How can a binder grip a surface that mixes acidic loops with arginines and exposed hydrophobic side chains? Charged groups need partners to repay the water they lose, while nonpolar ones need a close fit. This is the problem posed by an SMI1/KNR4 family protein from Superficieibacter electus, approached here with a nanobody. All structures and binding outcomes below come from calculation, not experiment.

Target sequence: MGTLLLPAADLPDGFCYPARFCRLIGQNLLDFDPWIVLTGQYLKIRYDGLRSRYPQRRLIPFARREDNDDVACWEAGKGEKVFIVHDFASPGWEQHETFECFADWFHHALDATLTFDDE

Starting nanobody: QVQLQESGGGLVQAGGSLRLSCAAAGRTSSSNLMGWFRQAPGKEREFVGTMLRRSGRTYYADSVKGRFIISRDNAKNTVYLQMNSLKPEDTAVYYCAAEGQSLEREEYYQYWGQGTQVTVSS

This is the structural model for those sequences.
């Protein structure tokens, strides 16, 4: 778990990964098309990229779409909410859907998995 | 660590066809993108097309849509670029890239081949 996610030293003060997300990581549920959980070097690369592109936000990414540039993120200081960020959009135009918590996002992601059409 | 080897480049007359191959060795994820970029002399490298390897879904730059087709052979761990109706403007070094984390942003492709020259004469 520690080598898959960002270390506490890299994270904003006061941010902790939600317990339900950690449960997902511990069960190795990392890939459910069209969503891919970000881990390892790809997590670090996206984290640094989002900090550069959206410096007014303290975004912590945890999953990406495989078919576009949408990224599911927490934001330090914004509680449990999950923000869907359309990466590479001009600052101020990147914010899409918001979910009240990880579990709500996860239900949305599972619905997408069940209906994702490869054709 | 992934090694990519492109092949199939060469000289072809306008209107002709050419097929490029990109063989991958090493650990890759089928959830990540594998695609093609090109660089003409004196220009920046540009996106050509990419494939989401798990589903086979493909995405193309507008300049090549309908003329270029990406396909794969999973048994050989190889992705192909079929280039049809070639134009002199398609003259470039073509690069294969792997482990893509964004459709067309080259800085999000982790591994790159050395490139293969395609020259289209009029």
């Amino acid at each position: 778990m520690g080598t898959l996610l960002l270390p506490a030293a890299d994270l904003p003060d006061g941010f902790c990964y939600p317990a339900r997300f950690c449960r997902l990581i511990g069960q190795n549920l990392l890939d459910f098309d069209p969503w891919i959980v970000l881990t390892g070097q790809y997590l670090k690369i996206r984290y640094d990229g989002l900090r550069s592109r959206y410096p007014q936000r303290r975004l912590i990414p945890f999953a990406r779409r495989e078919d576009n540039d949408d990224v599911a993120c927490w934001e330090a200081g914004k509680g449990e909410k999950v923000f869907i960020v359309h990466d590479f959009a001009s600052p101020g135009w990147e914010q899409h859907e918001t979910f009240e918590c990880f579990a709500d996002w996860f239900h949305h992601a599972l619905d997408a998995t069940l209906t994702f059409d490869d054709e | 660590q992934v090694q990519l080897q492109e092949s199939g480049g060469g000289l072809v007359q306008a209107g002709g066809s050419l097929r490029l191959s990109c063989a991958a060795a090493g650990r890759t994820s089928s959830s990540n993108l594998m695609g093609w970029f090109r660089q003409a002399p004196g220009k920046e490298r540009e996106f050509v097309g990419t494939m989401l390897r798990r589903s086979g879904r493909t995405y193309y730059a507008d300049s090549v849509k309908g003329r270029f087709i990406i396909s794969r052979d999973n048994a050989k761990n190889t992705v192909y670029l079929q280039m049809n109706s070639l134009k002199p403007e398609d003259t470039a070094v073509y690069y294969c890239a792997a482990e893509g984390q964004s459709l067309e942003r080259e800085e999000y492709y982790q591994y790159w081949g050395q490139g293969t020259q395609v020259t289209v004469s009029s």

Numbering runs sequentially along each chain, with no antibody scheme. Every swap is in the nanobody, and each candidate is built on and compared with the current lead, initially the starting design.

Problem: What does phenylalanine do in place of Met34, a CDR1 residue with no steady hold on the target?

Solution: The prediction is about level, so the lead stays. Phe34 makes no lasting contact either, though the binder's Arg57 now rests on the target's Phe116.

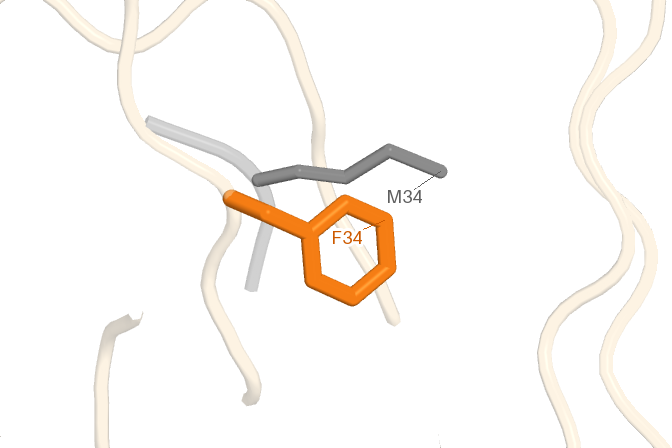
Phenylalanine in place of Met34, with no target residue near enough to draw; close-ups show old side chains in gray, new ones in orange and target residues in blue. Here and below, any dashes link polar atoms that lie close in one sampled model; the text follows the consensus of the predictions, so the two can differ.

Problem: What about methionine in place of Asn32, tyrosine in place of Arg105 and lysine in place of Gln110? Asn32 hydrogen-bonds to the target's Arg64, while in CDR3 Arg105 lies against its Phe88 and Gln110 against its Tyr42.

Solution: This candidate comes out behind in the prediction. Met32 meets the target's Tyr42, Tyr105 its Asp69 and Phe88, and Lys110 hydrogen-bonds to its Gln41. The binder's Glu104 also nears the target's Asp69, a possible repulsion, but no swap can be singled out.

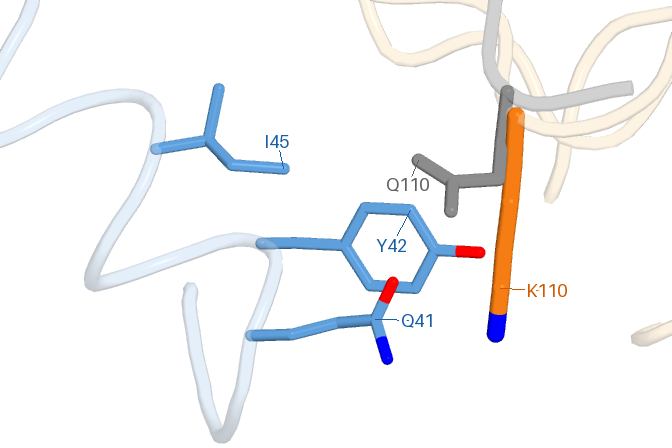
Lysine in place of Gln110, near the target's Gln41, Tyr42 and Ile45.

Problem: CDR2's Leu52 rests against the target's Glu66, and Arg105 against its Phe88. How does arginine in place of Leu52 fare with tyrosine in place of Arg105?

Solution: The pair scores below the lead, although Arg52 forms salt bridges with the target's Asp31, Asp33 and Glu66. Tyr105, again on the target's Asp69 and Phe88, is common to both setbacks and so a suspect.

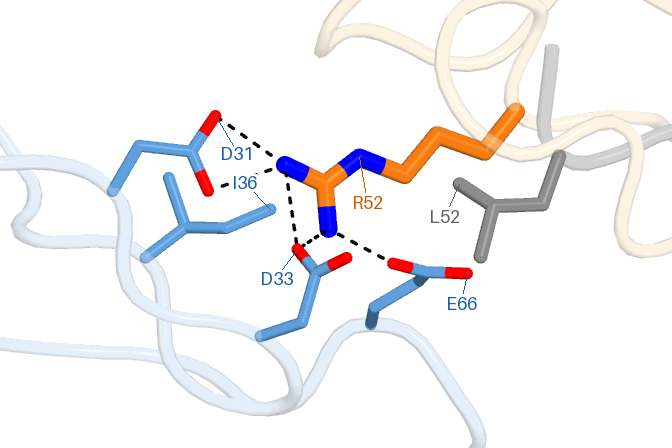
Arginine in place of Leu52, with the target's Asp31, Asp33, Ile36 and Glu66.

Problem: In CDR3, Gln101 contacts the target's Tyr42 and hydrogen-bonds with its Arg46 and Arg64, while Leu103 leans on its Asp67. What follows from tyrosine in place of both Gln101 and Leu103?

Solution: A much weaker binder is expected, and the model cannot place it reliably. The rings may be too bulky, or Gln101's bonding may be missed.

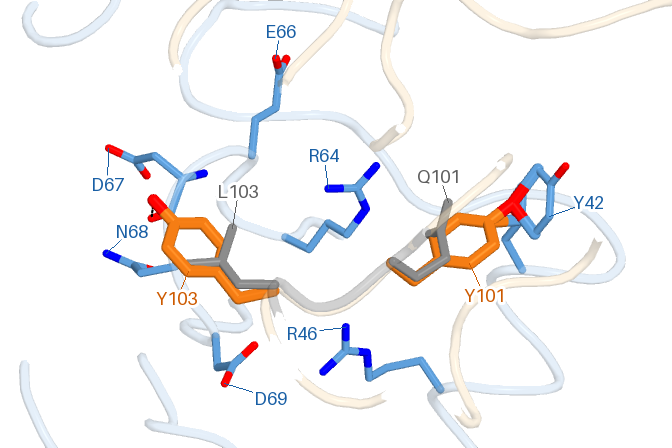
Tyrosines in place of Gln101 and Leu103, near the target's Tyr42, Arg46, Arg64 and Glu66 through Asp69.

Problem: Consider tyrosine in place of Arg57, proline in place of Arg105 and asparagine in place of Gln110. The old residues graze the target's Glu119 and contact its Phe88 and Tyr42, respectively. What happens?

Solution: The candidate falls far behind in the prediction, with no dependable binding position. Proline could distort CDR3, but two positive charges also disappear.

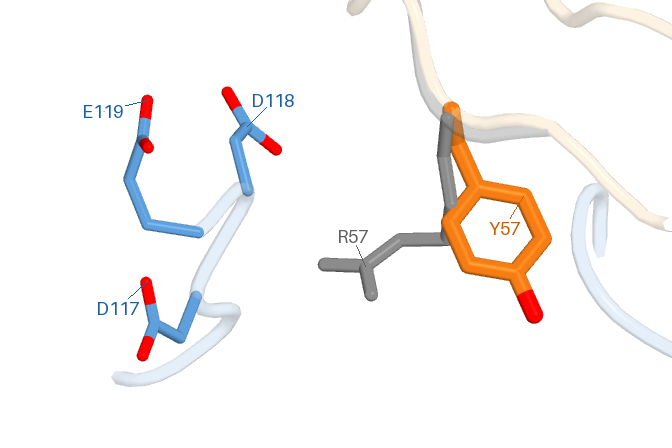
Tyrosine in place of Arg57, overlaid on the lead's pose near the target's Asp117, Asp118 and Glu119.

Problem: What is the effect of glycine in place of Leu103, which leans on the target's Asp67?

Solution: It scores below the lead. Gly103 keeps no steady contact, and the binder's Gln101 loses its hydrogen bond to the target's Arg64. Leucine probably both covers surface and steadies the loop.

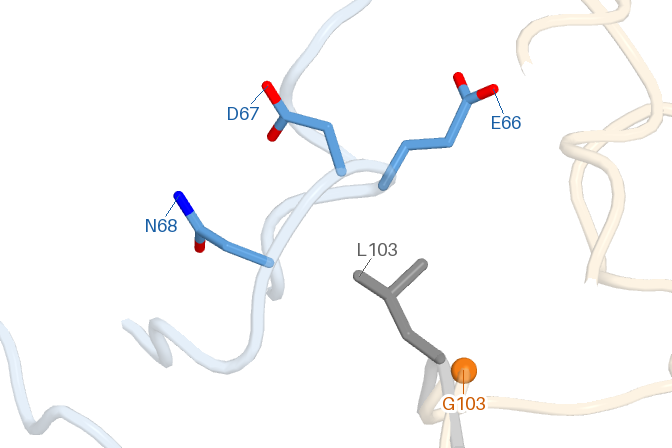
Glycine in place of Leu103, beside the target's Glu66, Asp67 and Asn68.

Problem: Arg54 forms salt bridges with the target's Asp31 and Asp33, Tyr59 brushes its Asp67, and Ser102 hydrogen-bonds to its Asp69. What of leucine in place of Arg54, phenylalanine in place of Tyr59 and tyrosine in place of Ser102?

Solution: Predicted binding is far weaker, and the docking is uncertain. Each swap removes or displaces a polar group near an aspartate, so any could contribute.

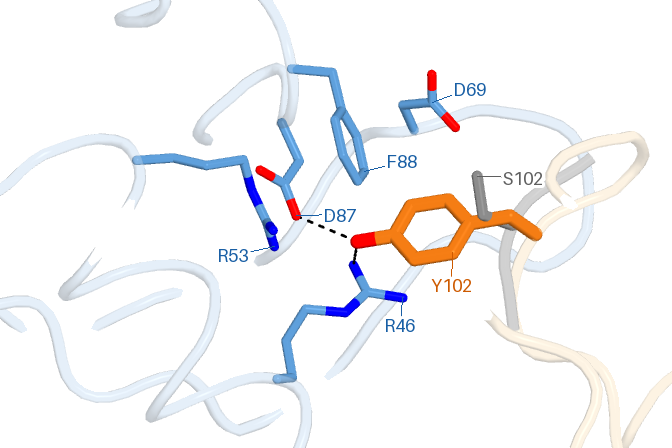
Tyrosine in place of Ser102, among the target's Arg46, Arg53, Asp69, Asp87 and Phe88.

Problem: How does arginine in place of Leu52 fare alongside phenylalanine in place of Gln110? The old residues touch the target's Glu66 and Tyr42, respectively.

Solution: This candidate comes out ahead in the prediction and becomes the lead. Arg52 again pairs with the target's Asp31, Asp33 and Glu66, Phe110 spreads across its Gln41, Tyr42 and Ile45, and the binder's Arg57 gains salt bridges to its Glu66 and Asp118. Charge pairing and nonpolar burial may both help, though Arg52 did not suffice when paired with Tyr105.

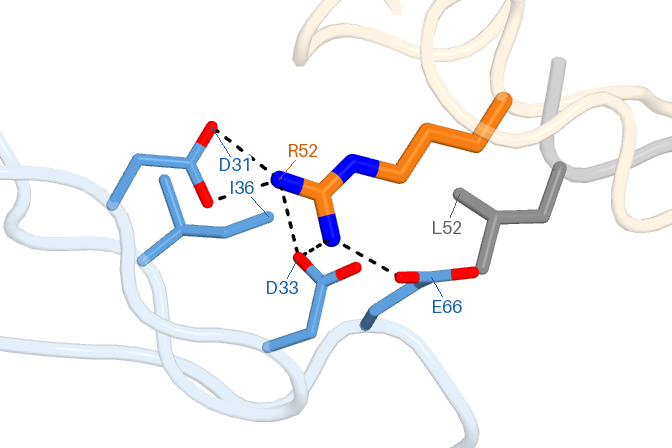
Arginine in place of Leu52, facing the target's Asp31, Asp33, Ile36 and Glu66.

Problem: Ser102 hydrogen-bonds to the target's Asp69. What changes with histidine in place of Ser102?

Solution: A weaker binder is expected. His102 keeps the bond and reaches the target's Phe88, but the binder's Arg105 loses a salt bridge to that same aspartate. The ring may crowd its neighbors.

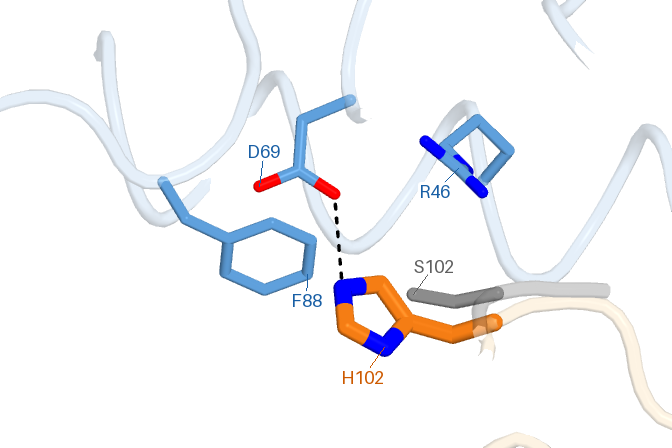
Histidine in place of Ser102, with the target's Arg46, Asp69 and Phe88.

Problem: Asn32 now only skims the target's Tyr42 and Arg64. What does isoleucine do in place of Asn32?

Solution: It scores above the lead and is kept. Ile32 has no steady contact, so the benefit is probably indirect: the binder's Arg52 trades the target's Asp31 for its Asp118.

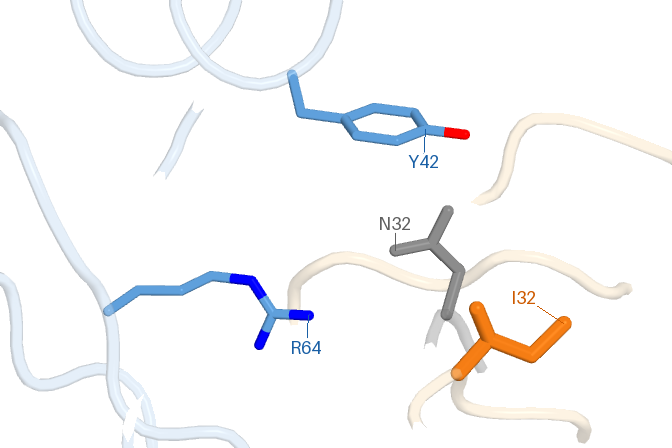
Isoleucine in place of Asn32, near the target's Tyr42 and Arg64.

Problem: CDR3's Glu99 lies against the target's Tyr42 and hydrogen-bonds to it. What about proline in place of Glu99?

Solution: The prediction puts this far behind. Pro99 hardly reaches the tyrosine, and the binder's Arg52 and Arg57 no longer press against the target's Asp118. Proline's side chain cannot hydrogen-bond, and its rigidity may reshape the loop.

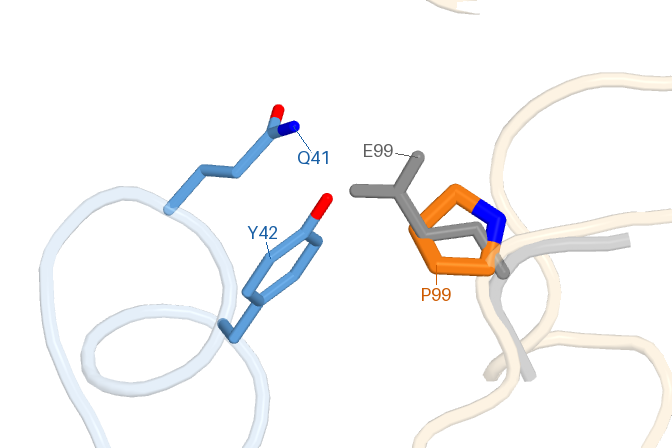
Proline in place of Glu99, beside the target's Gln41 and Tyr42.

Problem: What comes of alanine in place of Ser29, a CDR1 residue without lasting target contact?

Solution: The candidate is expected to be a stronger binder and takes the lead. Ala29 also stays clear, while the binder's Arg53 gains salt bridges to the target's Asp31 and Asp33, and its own Arg52 lets go of the latter. The contacts do not show why.

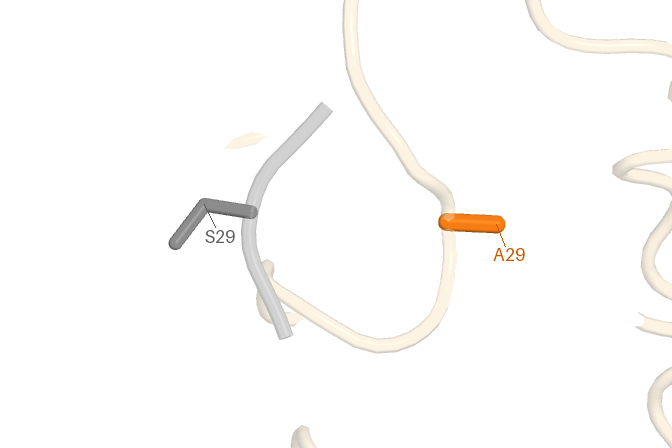
Alanine in place of Ser29, with the designs superimposed and no target residue near enough to draw.

Problem: Gly100 in CDR3 just grazes the target's Arg64. How does aspartate fare in place of Gly100?

Solution: It scores far below the lead, and no trustworthy pose emerges. Despite the nearby positive charge, the loop may need glycine's small size or backbone freedom.

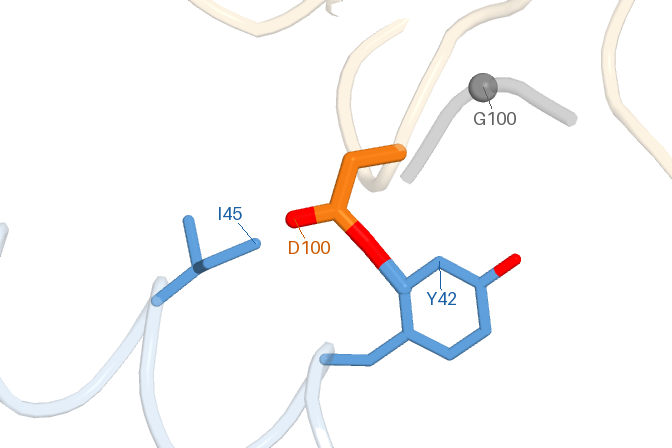
Aspartate in place of Gly100, near the target's Tyr42 and Ile45.

Problem: The binder's Arg53 now pairs with the target's Asp31, Asp33 and Glu66. What happens with lysine in place of Arg53?

Solution: The two are roughly tied in the prediction, and arginine stays. Lys53 holds no steady contact, so those salt bridges seem dispensable, perhaps because neighboring arginines serve the same patch.

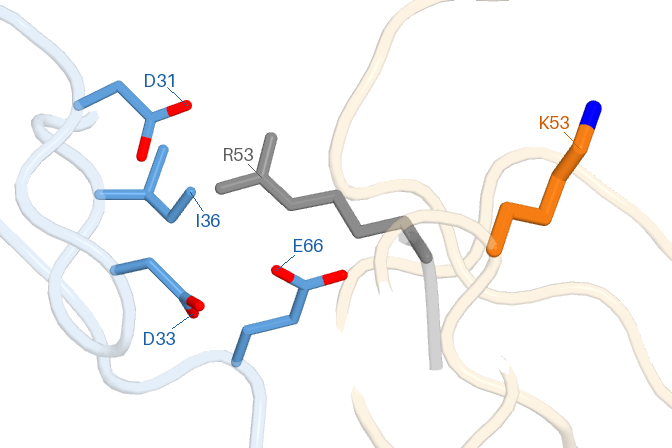
Lysine in place of Arg53, with the target's Asp31, Asp33, Ile36 and Glu66.

Problem: What about threonine in place of Leu33, aspartate in place of Glu99 and arginine in place of Glu104? Only Glu99 steadily touches the target, at Tyr42.

Solution: The trio comes out ahead in the prediction and is carried forward. Asp99 preserves the tyrosine contact and hydrogen bond, while Thr33 and Arg104 make no lasting contact. The binder's Gln101 adds a backbone hydrogen bond with the target's Arg64. Added positive charge may suit this acidic site, but the swaps' contributions cannot be separated.

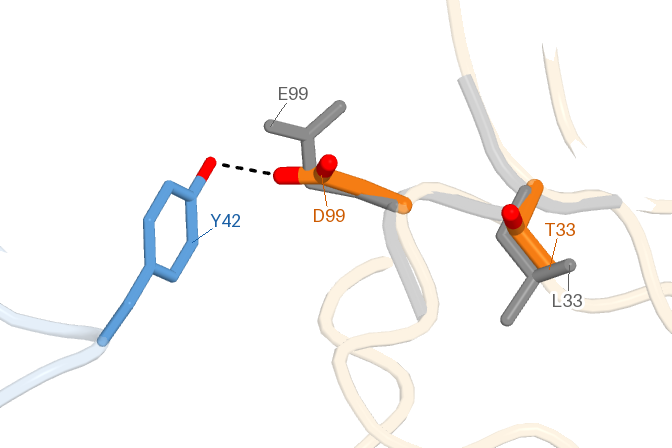
Aspartate in place of Glu99 and threonine in place of Leu33, with the target's Tyr42.

Problem: Phe110 covers the target's Gln41, Tyr42 and Ile45. What does histidine do in place of Phe110?

Solution: A far weaker binder is expected. His110 hydrogen-bonds to the target's Gln41 but gives up the packing, and the binder's Asp99 and Tyr108 lose contacts on the same helix. This patch apparently prefers a nonpolar ring.

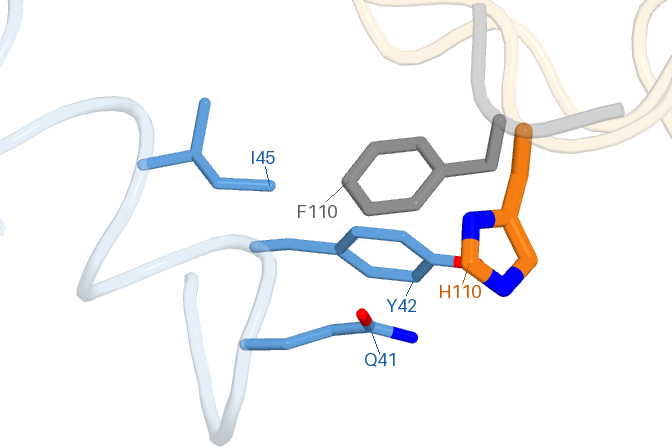
Histidine in place of Phe110, against the target's Gln41, Tyr42 and Ile45.

The best design carries Ala29, Ile32, Thr33, Arg52, Asp99, Arg104 and Phe110. It scores far above the start, with a confidently predicted interface.

Final nanobody: QVQLQESGGGLVQAGGSLRLSCAAAGRTASSITMGWFRQAPGKEREFVGTMRRRSGRTYYADSVKGRFIISRDNAKNTVYLQMNSLKPEDTAVYYCAADGQSLRREEYYFYWGQGTQVTVSS

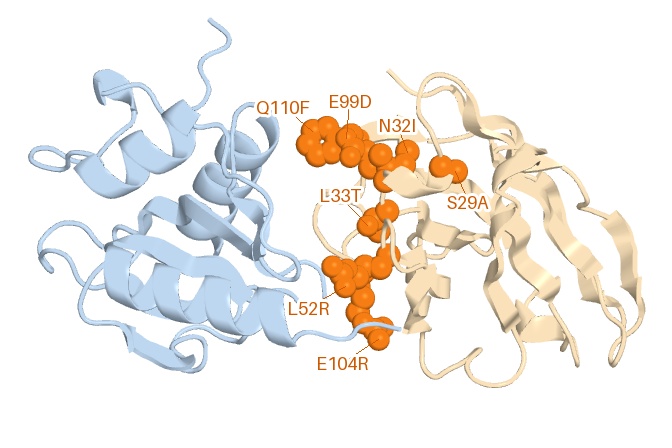
The final complex, with the target pale blue, the binder pale orange and the changed side chains as orange spheres.

What does this target want? The predictions favor a positively charged CDR2, with arginines at 52, 53, 54 and 57 sharing the target's Asp31, Asp33, Glu66 and Asp118, though lysine is tolerated at 53. They also favor aromatic cover for the target's helix: Phe110 over its Gln41, Tyr42 and Ile45, and Tyr108 against its Ile45, Arg46 and nearby Phe88.

Elsewhere in CDR3, the favored pattern is an acid at 99 bonding to the target's Tyr42, glycine at 100, Gln101 bonding to its Arg64, a small Ser102 at its Asp69, Leu103 on its Asp67 and Arg105 on its Phe88. In CDR1, Ala29 and Ile32 appear to help indirectly.

The predictions disfavor proline at 99, aspartate at 100, histidine at 102 or 110 and glycine at 103. Tyrosine at 105 is doubtful, although it is only tried alongside other swaps.